The starting design was a nanobody of 123 residues, directed at an HTH CENPB-type domain-containing protein from Pleosporales. It sat with CDR2 and part of its framework along a target helix, while CDR3 reached the end of another helix and the loop beyond it.

The target sequence was: MGAEYIAGYNRIPLSEAVRIAQNSESGVDHRLATFLESKLGEVWSKLQTQPNYILPPDEFALINYYRSRFGNNEIITKAIKRFWDNHRGSR

The nanobody began as: EVQLLESGGGEVQPGGSLRLSCAASGFTVSDYWMSWYRQAPGKQREWVSTIFLEGVTTYAESVKGRFTISRDNAKNTLYLQMSSLRAEDTAVYYCARDGVARDPRLSSGEIVWGQGTLVTVKP

Co-folded model of the target and the binder:
């Protein structure tokens, strides 16, 4: 359970990988950083090509982890707004 | 001064190949997300490809499998290898430093653009 969790990031939920990265005291190791970038690449492609794409919660967590690095990037800002607009309207 | 200088554009027949280069100065290419965009006549600029800090690459669906983004850190240069070119790939191609940096304090969200290089794929 725990060893599988840490040894292979592709074996755990994306939200869990983000949480590990958020809680890293000494910085994010290379394997975790590469895994997160791979997942970010998938999300980035969707955001760039699908103007109304709604981030699911785990992809939102990933985007939010990188949020301070985006500054005022318009695509990201709009995606975050769409997420919250949909979340408040979703039941 | 931050500069991006594209080269390698030109005329090519359908199915042909070209390699675009983007020489960067004033910053280190591996310290930022680096991208290619393109703009066809009368259309909005569209995203083509990005290479991230750890070297992960991603592509617009329309170019996936035909285009490859890469960088050469020793030459501080970004590349776009284009193959199986089609008429719809005709555009001015722009190198871009996306506003996401390895050092979060340098990340502004502001994109720095090159001047562009024209790729024409004959009908």
């Amino acid at each position: 359970m725990g060893a599988e969790y840490i040894a292979g990031y592709n074996r755990i939920p994306l939200s869990e990988a983000v949480r590990i990265a958020q809680n890293s005291e000494s910085g994010v190791d290379h394997r975790l950083a590469t895994f997160l970038e791979s997942k970010l690449g998938e999300v980035w492609s969707k955001l760039q090509t699908q103007p109304n794409y709604i981030l699911p919660p785990d992809e939102f967590a990933l985007i939010n982890y990188y949020r301070s690095r985006f500054g005022n990037n318009e695509i990201i800002t709009k995606a975050i707004k769409r997420f919250w607009d949909n979340h408040r309207g979703s039941r | 001064e931050v500069q991006l200088l594209e080269s390698g554009g030109g005329e090519v027949q359908p199915g042909g190949s070209l390699r675009l280069s983007c020489a960067a100065s004033g910053f280190t290419v591996s310290d930022y997300w680096m991208s290619w965009y393109r703009q066809a006549p009368g259309k909005q600029r569209e995203w083509v490809s990005t290479i991230f800090l750890e070297g992960v690459t991603t592509y617009a669906e329309s170019v996936k499998g035909r285009f490859t983004i890469s960088r050469d850190n020793a030459k501080n240069t970004l590349y776009l290898q284009m193959s199986s070119l089609r008429a719809e790939d005709t555009a001015v191609y722009y190198c871009a430093r996306d506003g996401v940096a390895r050092d979060p304090r340098l990340s502004s969200g502001e994109i720095v653009w090159g001047q562009g290089t024209l790729v024409t794929v004959k009908p």

Numbering ran sequentially along each chain, with no antibody scheme. The binder's W33, W47 and F52 gathered around the target's W44, and binder T50 hydrogen-bonded to it. To one side, CDR2 met the target's E37; to the other, CDR3 rested on its R69 and F70.

Structures and outcomes were all computed, with each effect judged from a model's rating of the interface and nothing measured in a lab. A script chose the substitutions, and each mutant was made from and compared with the template, the best design so far.

The first mutant combined F52Y, E54K and S108I. F52 lay against the target's E37, G41 and W44; E54 hydrogen-bonded to target H30 and sat beside E37; S108 skimmed the target's F70 to N72. The mutant was a far poorer predicted binder. The model could not place it reliably, and no single substitution could be blamed.

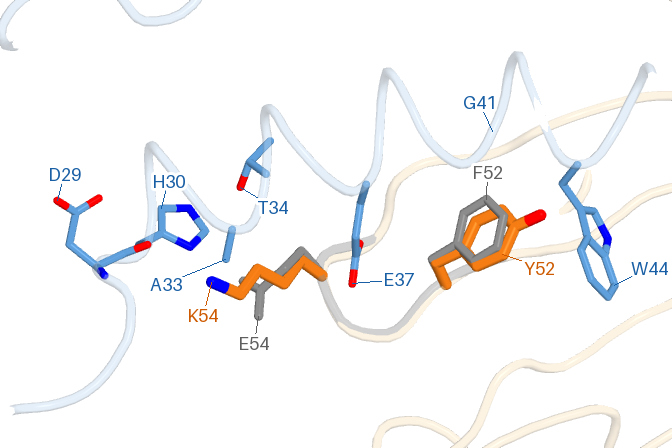
F52Y and E54K overlaid on the template's pose near target H30, E37 and W44, with old side chains gray, new ones orange and target residues blue. Dashes in these pictures mark polar contacts in a single prediction; the text follows the consensus of the predictions, so the two can differ.

Next came F52S, P104R and G109T. Besides F52 at the helix, these replaced a proline resting on target R69 and a glycine grazing target F70 to N73. The predicted effect was strongly negative, and no dependable pose emerged. Serine may have left a hollow where the ring had been, though the other changes could have contributed.

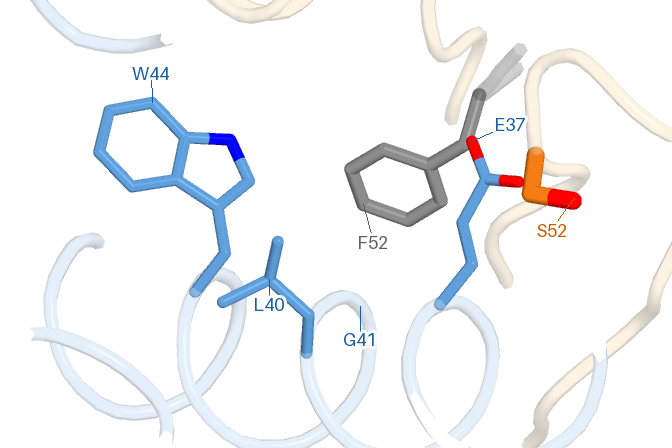
F52S beside target E37, L40, G41 and W44.

F52V was then tried with Y59W and G99N, where the old residues only brushed target S45 and R69, respectively. This mutant came out far behind in the prediction, its placement uncertain. Valine is hydrophobic but short and branched, perhaps a poor stand-in for a flat ring over target G41.

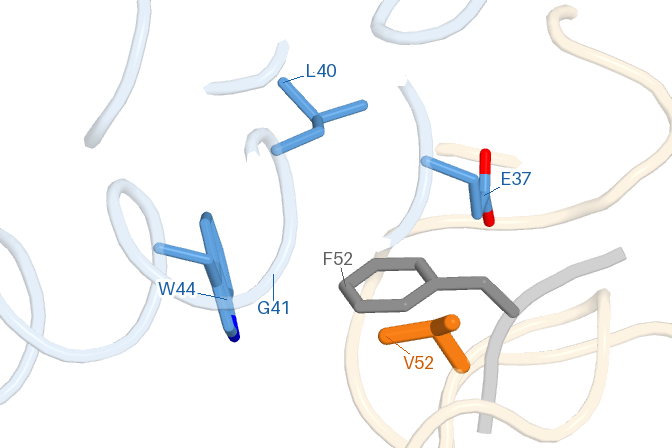
F52V with target E37, L40, G41 and W44.

G109R, on its own, replaced the glycine at the edge of the target's loop. It was predicted to be tolerated, with no real gain, so the template stayed. The arginine leaned on target N72, suggesting that there was room here but little to earn.

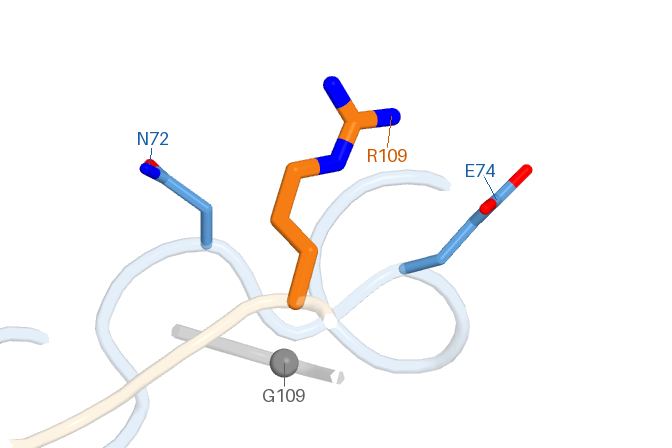
G109R near target N72 and E74, with the old binder overlaid on the new pose.

Another mutant carried W33K, P104E and S107T. W33 touched the target's L40, W44 and F70, while P104 and S107 both met target R69, the serine bonding to its backbone. The set was predicted to be very damaging, and the model settled on no clear arrangement. Putting a charged lysine into a hydrophobic patch was one plausible cause.

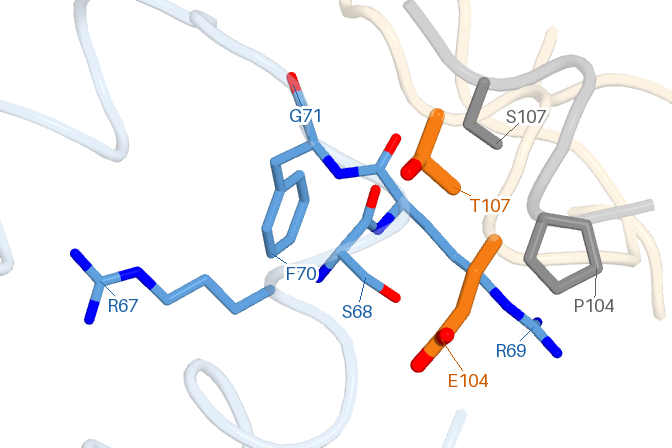
S107T and P104E overlaid on the template's pose, beside target R67 to G71.

S107T appeared again with F52I and Y59R, changing residues that touched the target's R69, its W44 patch and, faintly, its S45. This was a poorer predicted binder, without a trustworthy pose. Loss of the ring at 52 was again a suspect, but was not isolated.

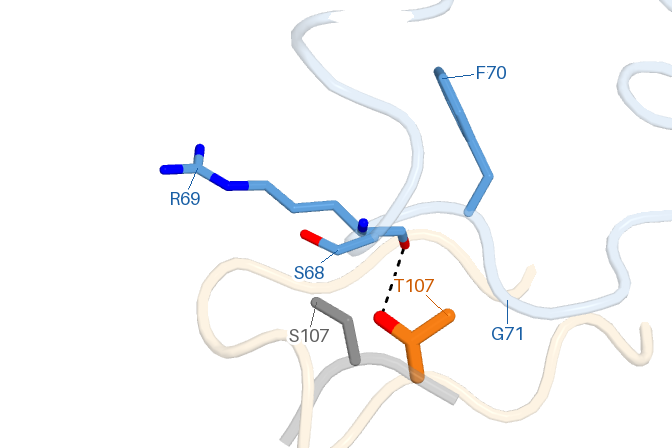
S107T alongside target S68, R69, F70 and G71.

Then came T57A, V100I and S107N. T57 had no consistent target contact, V100 lay on target R69 and F70, and S107 bonded to the R69 backbone. The mutant came out level in the prediction and was not kept. Isoleucine preserved the valine's contacts, and asparagine bonded to the backbone of target S68 as well as R69. Binder F52 picked up target L40 while P104 lost target R69, so gains and losses may have cancelled.

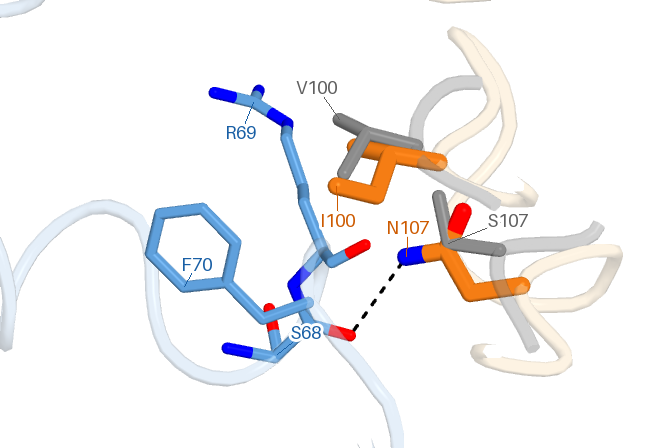
S107N and V100I with target S68, R69 and F70.

T50M, G55I and G109I replaced the threonine bonded to target W44 and glycines lightly touching target E37 and the loop. The prediction put this mutant far behind and offered no firm placement. Methionine lacks the threonine's hydroxyl, and isoleucine cannot easily adopt some of glycine's backbone shapes; either might have mattered.

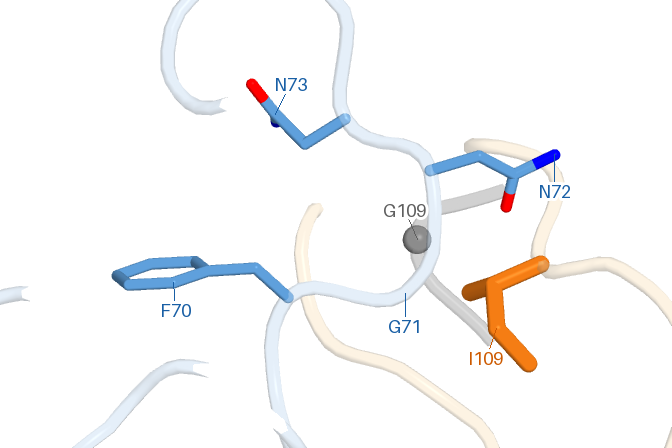
G109I overlaid on the template's pose, by target F70 to N73.

S108Y enlarged a serine that only skimmed target F70, G71 and N72. The predicted effect was neutral, and the template remained. The tyrosine merely grazed target N72, while binder P104 shifted from target R69 to S68 and S107 lost its packing against R69. Position 108 seemed peripheral.

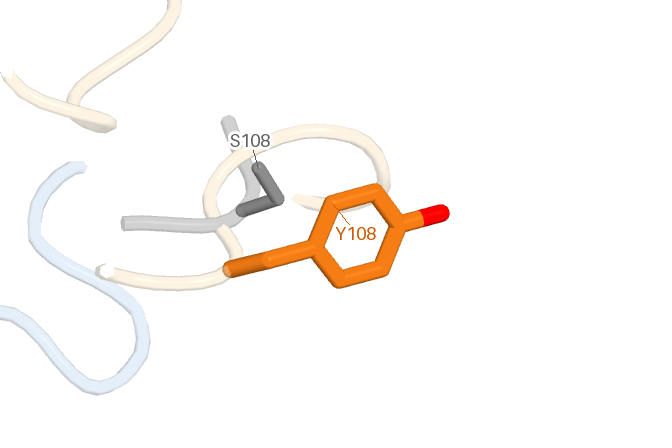
S108Y, with no target residue close enough to be drawn.

E54D, V100I and P104A altered the glutamate bonded to target H30 and CDR3 residues resting on target R69. Together they were predicted to be severely damaging, leaving no reliable pose. V100I had been tolerated in other company, which cast suspicion on the shortened acid or the lost proline.

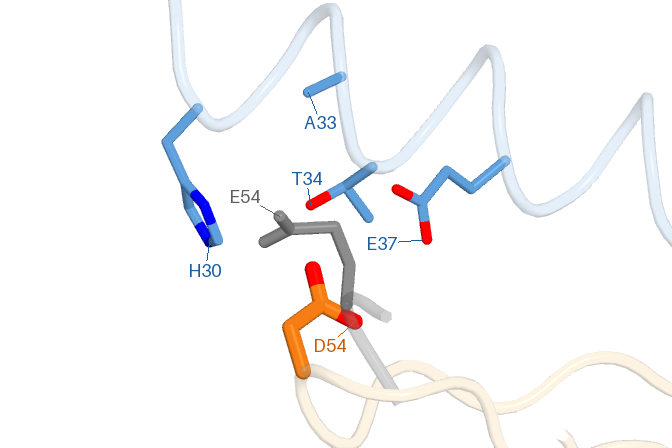
E54D near target H30, A33, T34 and E37.

F52Y was then made alone, adding just a hydroxyl to the ring that lay on target E37, G41 and W44. The result was a much poorer predicted binder that the model could not dock with confidence. The site was probably too snug, or too nonpolar, for that hydroxyl. This substitution could by itself have accounted for the first mutant's result.

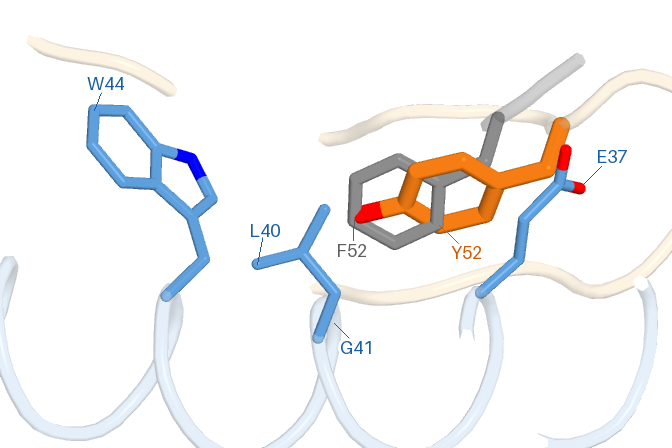
F52Y among target E37, L40, G41 and W44.

W33G, F52Y and P104D changed aromatic neighbours of target W44 and the proline on target R69. The predicted effect was large and negative, with the pose unresolved. Since F52Y had done as much alone, this said little about its companions.

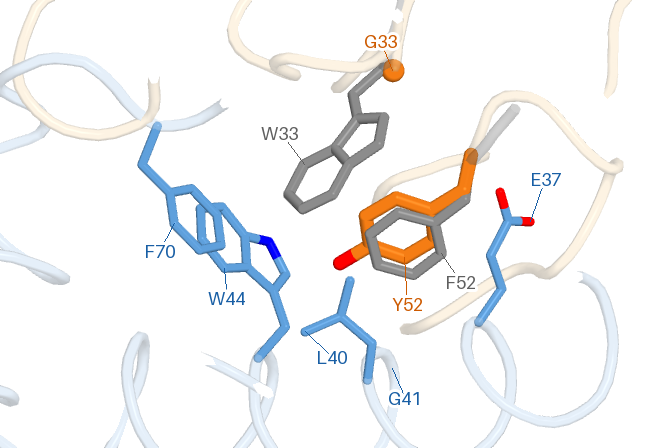
F52Y and W33G overlaid on the template's pose, near target L40, W44 and F70.

E54R reversed a charge. The glutamate had bonded to target H30 and lain against A33 and E37, close to the latter's own negative charge. This mutant came out far ahead in the prediction and became the template. Arginine kept those contacts, including the backbone bond to E37, and probably helped by relieving the repulsion. Elsewhere, binder Y37 gained a hydrogen bond to target Q48, T50 settled against target W44, and the backbone of V56 bonded to target E37.

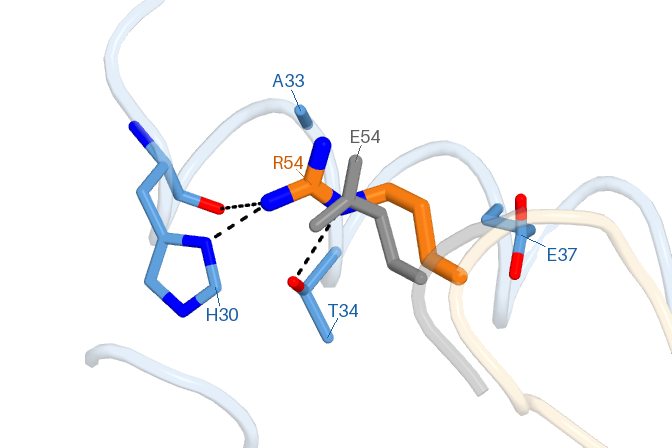
E54R with target H30, A33, T34 and E37.

On that template, R54D replaced the arginine lying by target H30, A33 and E37. It was predicted to be highly damaging, and no convincing complex formed in the model. Aspartate presumably restored the repulsion, and may also have been too short to reach H30.

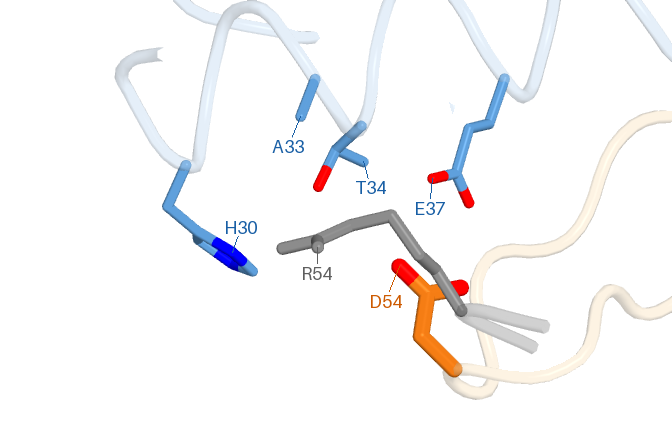
R54D beside target H30, A33, T34 and E37.

With R54 retained, the next mutant brought T57A, P104R and S107N. T57 had no lasting contact, P104 rested on target R69, and S107 bonded to that residue's backbone. This was a far better predicted binder, and all three substitutions entered the template. R104 bonded to the backbone of target S68 and stretched along S68, R69 and F70, while N107 met target G71 and bonded to the N72 backbone. Binder W33 traded target F70 for Y66 and I76, V100 traded target R69 for N73, and V56 lost target S38.

T57A and S107N had earlier been part of a neutral mutant, which pointed toward P104R, although the substitutions may have needed one another or R54. P104R's previous appearance had been confounded by F52S.

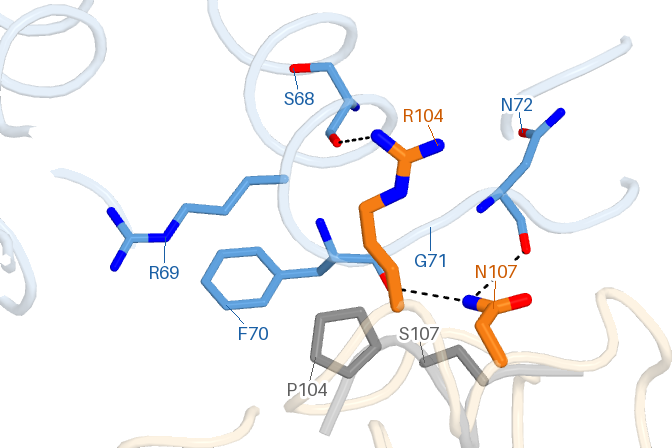
P104R and S107N along target S68 to N72.

R104Y exchanged the arginine lying along target S68 to F70 for an aromatic ring. The mutant came out behind in the prediction and was dropped. Tyrosine scarcely reached target S68, binder N107 lost its bond to target N72, and W33 slipped from target I76 back to F70. Arginine's flexible reach and its bond to the target backbone therefore seemed to support the rearranged interface.

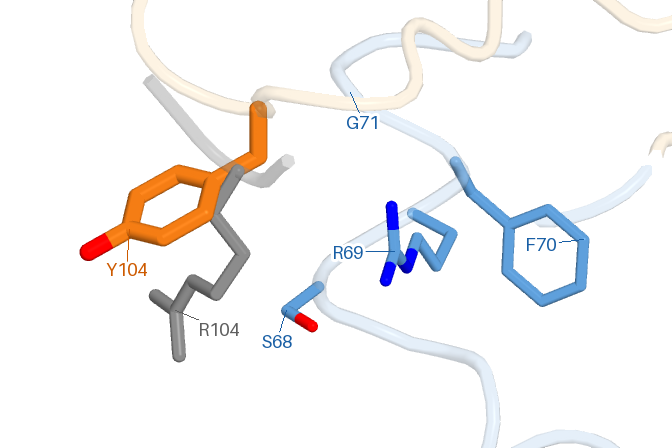
R104Y near target S68, R69, F70 and G71.

The best design overall carried E54R, T57A, P104R and S107N, and was a far better predicted binder than the start, with a confidently modelled interface.

Its sequence was: EVQLLESGGGEVQPGGSLRLSCAASGFTVSDYWMSWYRQAPGKQREWVSTIFLRGVATYAESVKGRFTISRDNAKNTLYLQMSSLRAEDTAVYYCARDGVARDRRLNSGEIVWGQGTLVTVKP

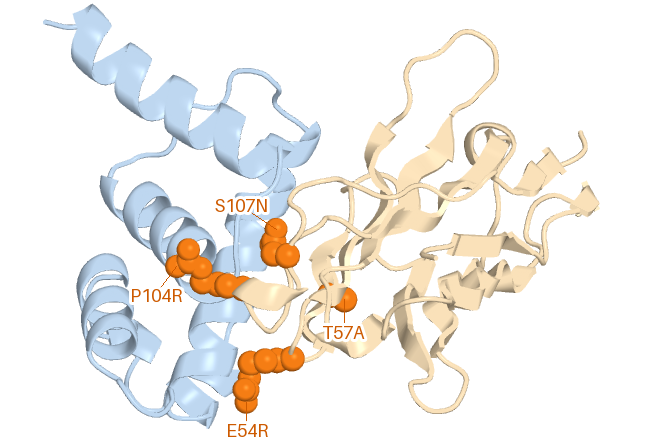
The whole final complex, with the target pale blue, the binder pale orange and side chains that differ from the start as orange spheres.

So what did this target want from a binder? The predictions favored an aromatic core of binder W33, W47 and F52 around target W44, with T50 supplying a hydrogen bond. The case was clearest for phenylalanine at 52, since every mutant lacking it fell behind, even with tyrosine as the only change. W33 and T50 were changed only alongside other residues, and W47 never was.

On either side of that core, the predictions favored arginine: at binder position 54, beside the target's acidic E37, and at 104, reaching the backbone of target S68, accompanied by asparagine at 107 against the target's loop. Extra bulk at binder positions 108 and 109 bought nothing. The things to avoid were an acid at 54, tyrosine in place of R104, and any of the tested replacements for F52.